# Mutating a helical minibinder at an arginine-flanked surface

An arginine on one of the target's helices offers a binder both a positive charge and a long stem to lean against. The target is a thiamine pyrophosphate enzyme TPP-binding domain-containing protein from Hyphomicrobiales, and the binder has 69 residues. Every structure and outcome here is a computed prediction, not a laboratory measurement.

Target sequence: MINRREALQFLSRRVTDQIVVATYSSATDWLDIIDRPLNYFSSGAMGLASSHGLGLALARPERRVIVLDGDGSLLMNLGTLVTIAQVAPRNLTHLVFQNGTYEANGGHPIPNQGVDFEAHARAAGMRDTFTVSTLKDFEARSETILAADHLVFGCIKIEQGPLGPRSYKEMYRHERRMALREALAH

Starting binder: SDEERQREVFKSVLRAIENGKFTSKAFAEAFDTLDEEDFDALMEAARAKMPDVFNTGRLAKLFADYFSN

Structure prediction before any mutation:
Amino acid sequence: MINRREALQFLSRRVTDQIVVATYSSATDWLDIIDRPLNYFSSGAMGLASSHGLGLALARPERRVIVLDGDGSLLMNLGTLVTIAQVAPRNLTHLVFQNGTYEANGGHPIPNQGVDFEAHARAAGMRDTFTVSTLKDFEARSETILAADHLVFGCIKIEQGPLGPRSYKEMYRHERRMALREALAH
Amino acid sequence: SDEERQREVFKSVLRAIENGKFTSKAFAEAFDTLDEEDFDALMEAARAKMPDVFNTGRLAKLFADYFSN
């Protein structure tokens, strides 16, 4: 199993102009590691992170969009996989970090412990999919995650870790969306 | 004040949603003005009122319109 912070630290040292969409504990971890204008933080309450990522990918085909999704969040809106596969944006990487717990419920197991998210993505029509459970294998995928020329879906098997202490209000203020829009205008 | 403007935008967009109208213009106004908590409440209201047409594709288009050059 992968330590999520270590995987995100690895990615943070390699991002340049990619837009990162993050939700739940991935958002907290990512912001703690790297605060940059090309971040978008989705609350994840309605399972909308990958919809946000799809929209950004369509708006800015010249930039890669990386979605850092939660397993509980994706389960709230599995239908997104069918829509994304049908649109097949060339500049979207959709990662789901799977630990089998719904973070909003205090670490209790959720029904998705046996869910094969990669299989769901393939059944929805996605062609480049992967599942990794070691940091070494995650690192070996970094070029695909950051710079592929096609739609990519990855399931990242992570350890259950402590939740970050960061305030959700500071993460989700409208000024961050304005900063993203400003950064994209140049 | 910013709080007064936020309240007026929230009420205006919510009323539009309750009348079955959630346009790209209304989306952008809410997105520019409201913090995520209030914005999520509007998105939930839109999903509840317009379930047949409110989906990942529609949301992605609203996002794309907002972030397009």
């Amino acid at each position: 199993m992968i330590n999520r912070r270590e995987a995100l630290q690895f990615l943070s040292r390699r991002v340049t102009d990619q837009i990162v969409v993050a939700t739940y504990s991935s958002a907290t971890d990512w912001l703690d590691i790297i605060d940059r204008p090309l971040n978008y933080f989705s609350s994840g309450a309605m399972g909308l992170a990958s919809s946000h990522g799809l929209g950004l990918a369509l708006a800015r085909p010249e930039r890669r969009v990386i979605v850092l999704d939660g397993d509980g969040s994706l389960l709230m809106n599995l239908g997104t996989l069918v829509t994304i596969a049908q649109v097949a944006p060339r500049n979207l990487t959709h990662l789901v970090f799977q630990n089998g717990t719904y973070e909003a419920n205090g670490g209790h197991p959720i029904p998705n412990q046996g869910v094969d998210f990669e299989a769901h993505a393939r059944a929805a029509g996605m062609r480049d999919t992967f599942t990794v459970s070691t940091l070494k294998d995650f690192e070996a995928r970094s070029e695909t995650i950051l710079a592929a020329d096609h739609l990519v879906f990855g399931c990242i098997k992570i350890e259950q870790g402590p939740l970050g202490p960061r305030s959700y209000k500071e993460m989700y203020r409208h000024e961050r969306r304005m900063a993203l829009r400003e950064a994209l205008a140049h | 004040s910013d709080e007064e403007r936020q309240r007026e935008v929230f009420k205006s967009v919510l009323r539009a949603i309750e009348n079955g109208k959630f346009t790209s213009k209304a989306f952008a106004e809410a997105f520019d003005t409201l913090d995520e908590e209030d914005f999520d409440a509007l998105m939930e209201a839109a999903r509840a009122k317009m379930p047949d047409v409110f989906n990942t594709g529609r949301l992605a288009k609203l996002f794309a319109d907002y972030f397009s050059n």

That arginine is the target's Arg177, which initially meets the binder's Phe31, Leu34 and Glu36. The binder's last helix lies across the target's Leu48 to Leu56. Each design mutates the parent sequence, the best binder so far, and is compared with it.

## 1. D35P/R47Q

Given D35P/R47Q, the variant is expected to bind better than the starting sequence. In a binder loop, Pro35 gives up the aspartate's bonds to the target's Arg173 and His174, but also removes a negative charge near its Glu175. On helix 3, Gln47 hydrogen-bonds to the target's Met46 backbone, where arginine only grazed. Either change could be responsible, and both are carried forward.

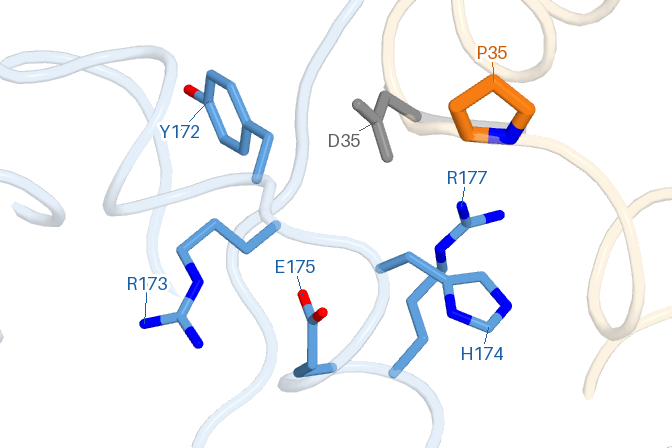
D35P near the target's Arg173, His174 and Glu175, with the old side chain gray, the new one orange and target residues blue. Here and below, any dashes link polar atoms that lie close in one sampled model; the discussion ignores those that don't recur across predictions.

## 2. A64S

A64S weakens predicted affinity. On helix 5, serine rests against the target's Gly55 just as alanine does, but the binder's Gln47 loses its hydrogen bond. A hydroxyl may suit this close fit less well than a plain methyl group.

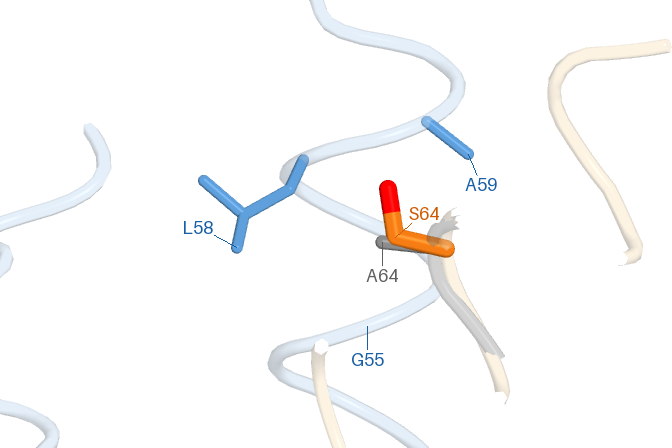
A64S beside the target's Gly55, Leu58 and Ala59.

## 3. D40W/Q47V

With D40W/Q47V, the modelled complex stays about as strong as before. On helix 3, Trp40 trades a hydrogen bond to the target's Ser43 for packing against Ser43, Gly44 and Tyr172. Val47 exchanges its predecessor's hydrogen bond for contact with the target's Ala45 and Leu48. A gain may offset a loss, and the parent sequence stands.

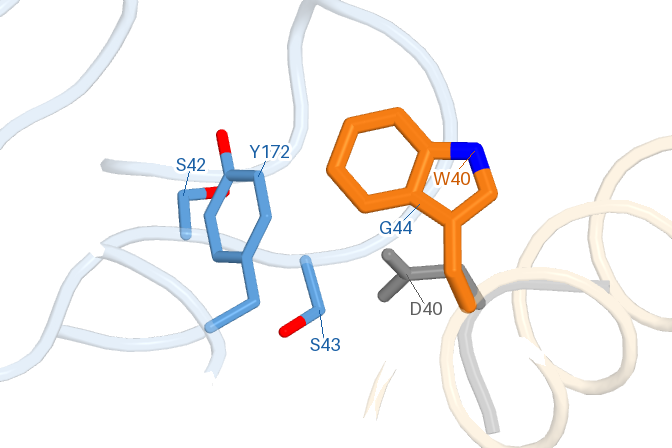
D40W beside the target's Ser43, Gly44 and Tyr172.

## 4. Q47M/F63L

Here Q47M/F63L sharply lowers predicted binding. On helix 5, Leu63 still touches the target's His52 and Gly55 but no longer reaches Tyr40 or Leu56, suggesting an underfilled pocket. The binder's Met47 meets the target's Leu48 but loses the hydrogen bond to Met46, so both mutations may contribute.

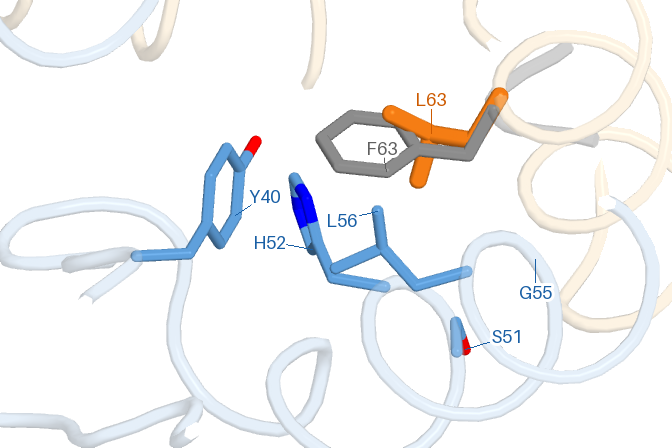
F63L among the target's Tyr40, His52, Gly55 and Leu56.

## 5. P35A/Y66W

Predicted engagement of the target wanes with P35A/Y66W. On helix 5, Trp66 extends the tyrosine's contact with the target's Arg181 to Arg177 and Met178, while the binder's Phe31 and Phe39 lose contacts there. The larger ring may displace its neighbours, or Ala35, which only brushes the target, may loosen the loop.

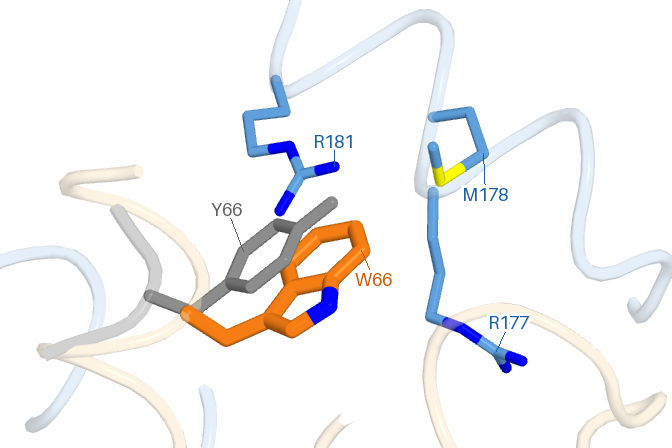
Y66W beside the target's Arg177, Met178 and Arg181.

## 6. Q47E

With Q47E in place, the binder is predicted to bind much worse. Glutamate lies against the target's Met46 but loses the hydrogen bond to its backbone. It has nearly the shape of glutamine, so the likely causes are its negative charge and its lack of a side-chain hydrogen-bond donor.

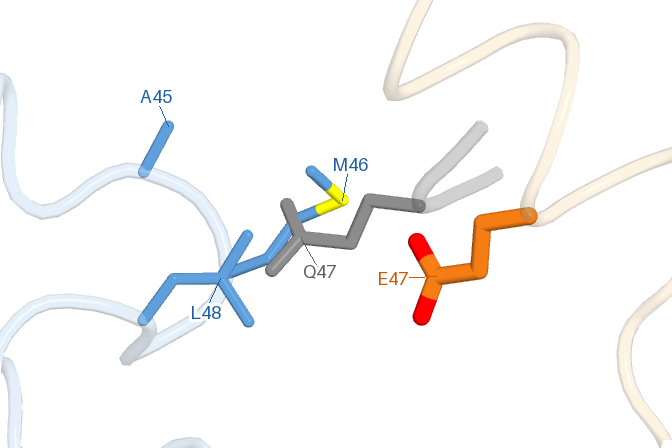
Q47E near the target's Ala45, Met46 and Leu48.

## 7. Q47R/V53R

Given Q47R/V53R, the variant is expected to fall short of the parent sequence. The binder's Arg47 keeps the hydrogen bond to the target's Met46, so that bond alone is evidently not enough. Position 53, on helix 4, has no lasting target contact before or after. The binder's Phe31, Phe39 and Phe54 each lose packing, hinting at a shifted fit.

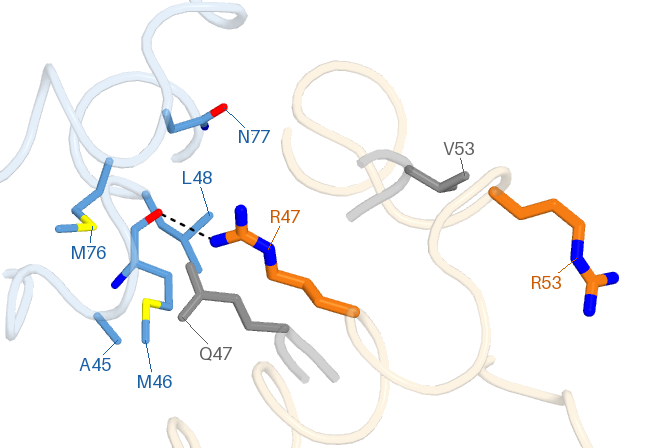
Q47R/V53R, with the target's Ala45, Met46, Leu48, Met76 and Asn77.

## 8. Y66F

Y66F greatly weakens predicted affinity. The binder loses only a hydroxyl, and the ring still lies against the target's Arg181. Contacts from the binder's Phe31, Phe39 and Gln47 disappear, but nothing at position 66 itself explains so large a drop.

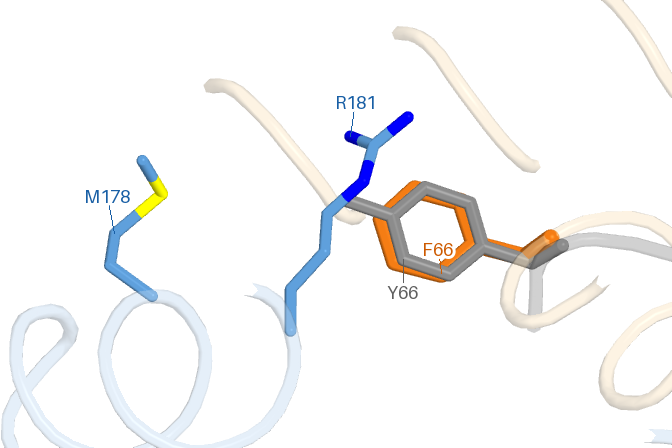
Y66F beside the target's Met178 and Arg181.

## 9. F63R

Owing to F63R, the predicted complex weakens severely. No reliable binding arrangement emerges, so the arginine's contacts cannot be read. The binder's phenylalanine sits among the target's Tyr40, His52, Gly55 and Leu56, a largely nonpolar pocket where burying a charge is probably costly.

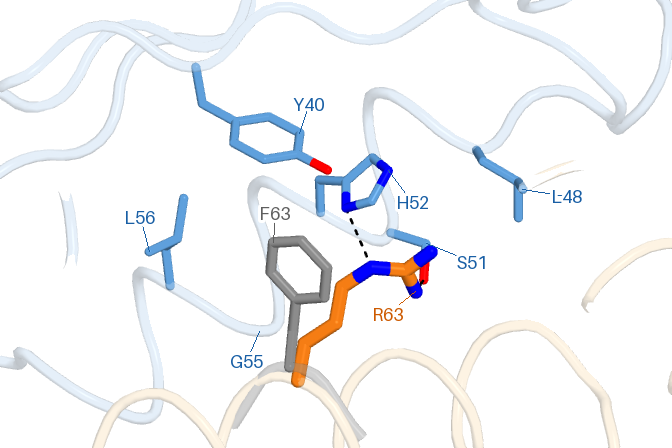
F63R with the target's Tyr40, His52, Gly55 and Leu56.

## 10. D40I

Here D40I raises predicted binding. The binder's aspartate hydrogen-bonds to the target's Ser43, whereas isoleucine nestles against Ser43, Gly44 and Tyr172. Covering this patch with a nonpolar group appears to be worth more than the bond. Ile40 joins the parent sequence.

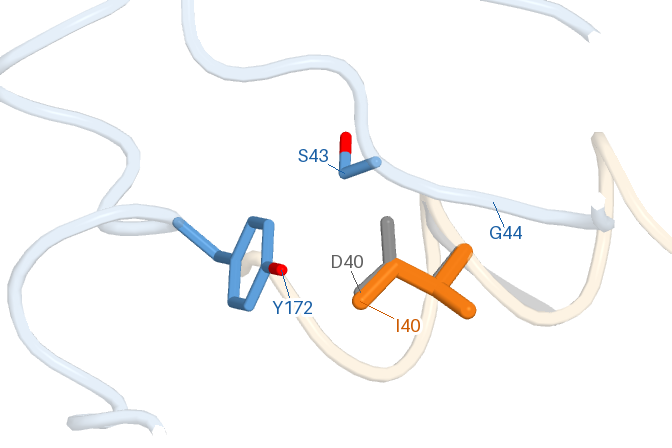
D40I against the target's Ser43, Gly44 and Tyr172.

## 11. E36G/T56S

Modelled engagement of the target intensifies with E36G/T56S. On helix 3, Gly36 gives up a salt bridge to the target's Arg177, a hydrogen bond to Ser43 and packing against Tyr172. On helix 4, Ser56 keeps the backbone hydrogen bond to the target's Thr83 but loses contact with Gly79. These losses do not explain the gain, though smaller side chains might ease the fit. Both mutations are carried forward.

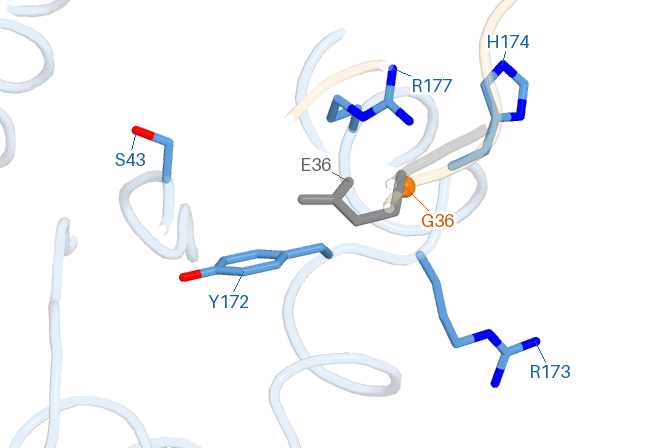
E36G near the target's Ser43, Tyr172 and Arg177.

## 12. N19R

With N19R in place, predicted binding is about the same. This position on helix 1 makes no sustained contact with the target in either form, which probably explains why the added charge matters little. The mutation is not kept.

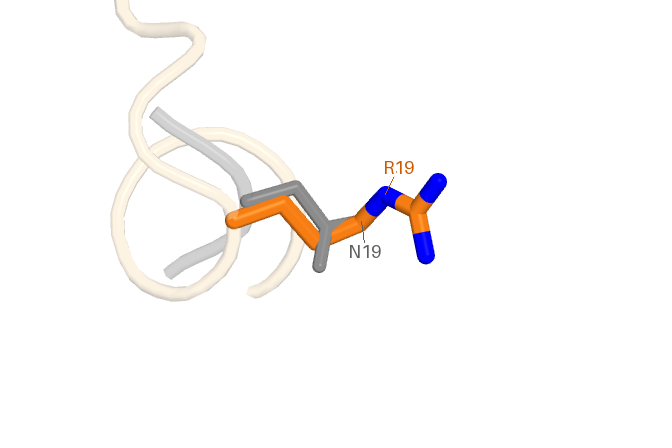
N19R, with no target residue close enough to be drawn.

## 13. S56E/N69Q

Given S56E/N69Q, the variant is expected to roughly equal the parent sequence, which is retained. The binder's Glu56 still bonds to the target's Thr83 through the backbone, an interaction open to many side chains. At the binder's C-terminus, Gln69 only skims the target's Arg60, as asparagine does.

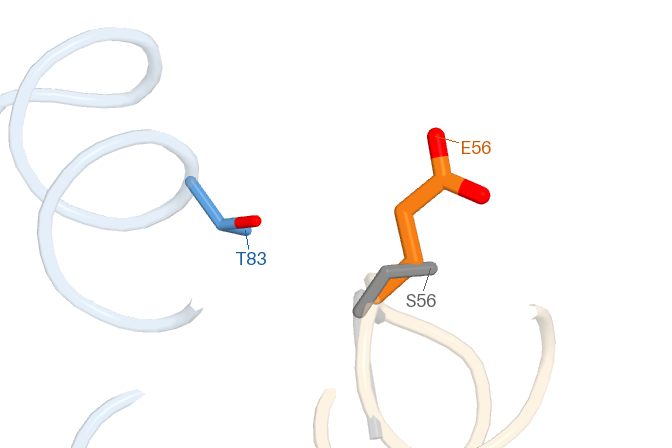
S56E beside the target's Thr83.

## 14. F39L/Q47E

F39L/Q47E weakens predicted affinity. On helix 3, leucine preserves the phenylalanine's contact with the target's Arg177. The binder's Glu47 loses both the packing against the target's Ala45 and the hydrogen bond to Met46. Design 6 makes glutamate the likelier cause, although Leu39 is not tested alone.

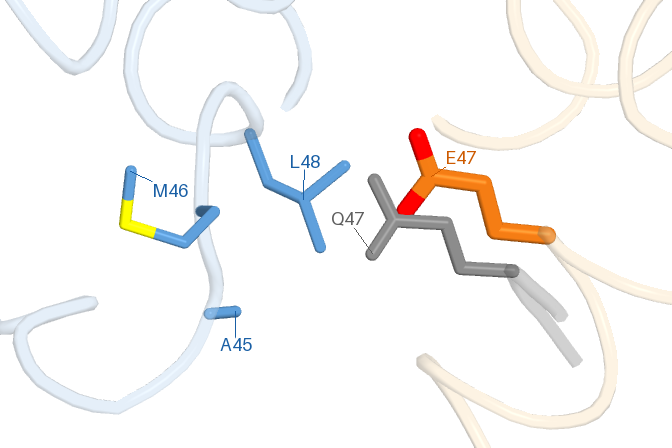
Q47E near the target's Ala45, Met46 and Leu48.

## 15. Q47R

Owing to Q47R, the modelled complex weakens. Arginine keeps contact with the target's Ala45 but loses the bond to Met46, and the binder's Asn55 and Ser56 lose their bonds to the target's Asn77 and Thr83. Together with design 7, this suggests that the shorter, neutral glutamine fits better.

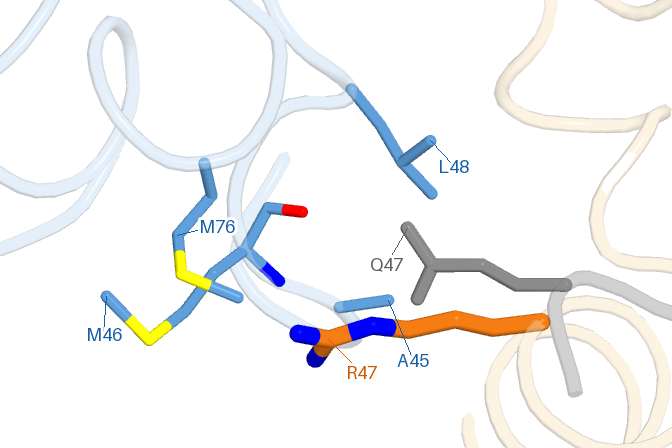
Q47R near the target's Ala45, Met46 and Leu48.

## 16. D32L/F63H

Here D32L/F63H drastically lowers predicted binding, and the binder has no dependable placement. On helix 2, Leu32 cannot form the aspartate's salt bridge to the target's Arg181. His63 offers a smaller, more polar ring to the pocket at the target's Tyr40, His52 and Leu56. Their separate costs are unknown.

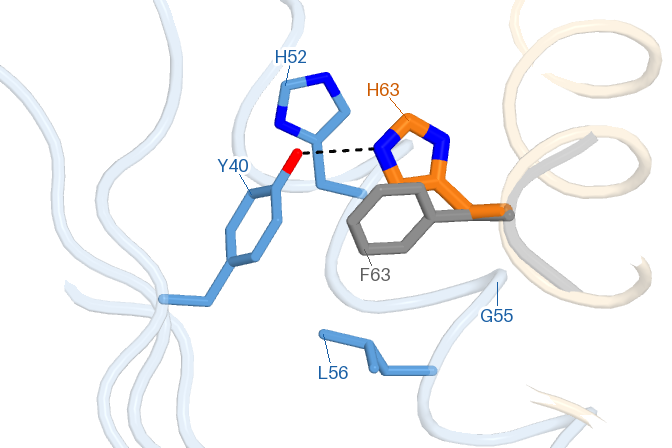
F63H with the target's Tyr40, His52 and Leu56.

## 17. L34Y

Predicted engagement of the target falls steeply with L34Y. This binder loop residue keeps its backbone hydrogen bond to the target's Arg177, yet the binder's Asn55 and Ser56 lose theirs to the target's Asn77 and Thr83. The local contact does not account for the drop; the bulkier ring may disturb the binder's own packing.

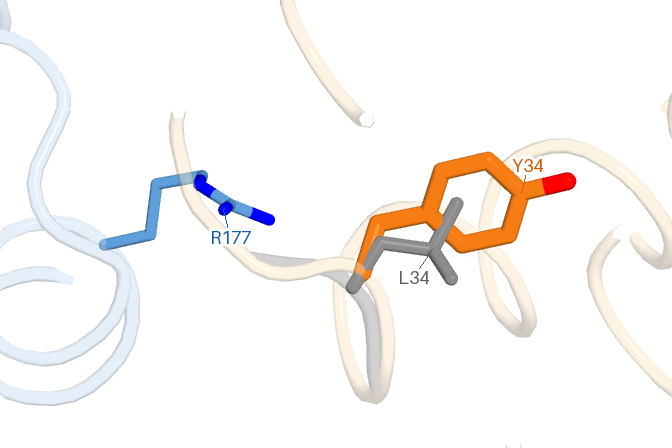
L34Y beside the target's Arg177.

## 18. L59V/A64S

With L59V/A64S in place, the binder is predicted to bind worse. On helix 5, the shorter Val59 still touches the target's Leu48 and Ser51 but no longer reaches His52, while Ser64 stays against Gly55. Since A64S alone is unfavorable in design 2, valine's share is uncertain.

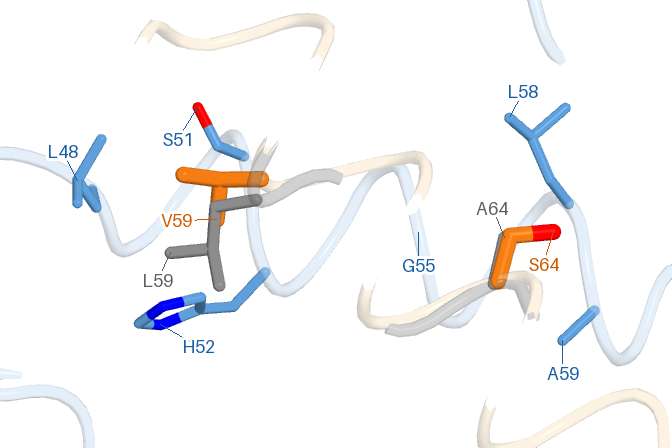
L59V/A64S near the target's Leu48, Ser51, His52 and Gly55.

## What the target wants from a binder

The best binder is design 11, which carries D35P/E36G/D40I/R47Q/T56S. It has a confidently modelled interface and is predicted to bind far better than the starting sequence.

Final binder: SDEERQREVFKSVLRAIENGKFTSKAFAEAFDTLPGEDFIALMEAAQAKMPDVFNSGRLAKLFADYFSN

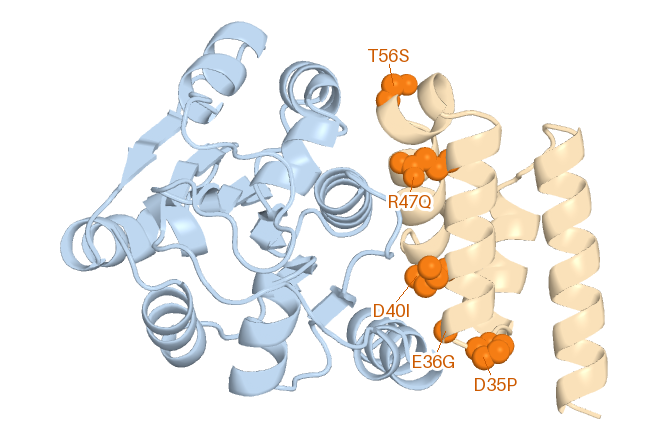
The whole final complex, with the target pale blue, the binder pale orange and the side chains that differ from the start as orange spheres.

The predictions favor a nonpolar face on binder helix 5. Phe63 fills the pocket at the target's Tyr40, His52 and Leu56, flanked by Leu59 over the target's Leu48 and a small Ala64 against its Gly55. The binder's Phe67, never varied, covers the target's Leu56, Leu180 and Leu184.

Around the target's Arg177 and Arg181, the favored binder keeps the rings of Phe31, Phe39 and Tyr66, the salt bridge from Asp32, and leucine at 34. Its Pro35 and Gly36, each introduced alongside another mutation, suggest that acidic side chains are dispensable at those positions. Helix 3 does best with nonpolar Ile40 against the target's Ser43 and Tyr172, and neutral Gln47 bonding to the target's Met46 backbone. Binder positions 19, 56 and 69 appear tolerant.

The predictions argue against either charge at binder position 47, serine at 64, tyrosine at 34 and removal of the Tyr66 hydroxyl. Every design that replaces Phe63, whether with a smaller, more polar or charged side chain, is predicted to bind much worse.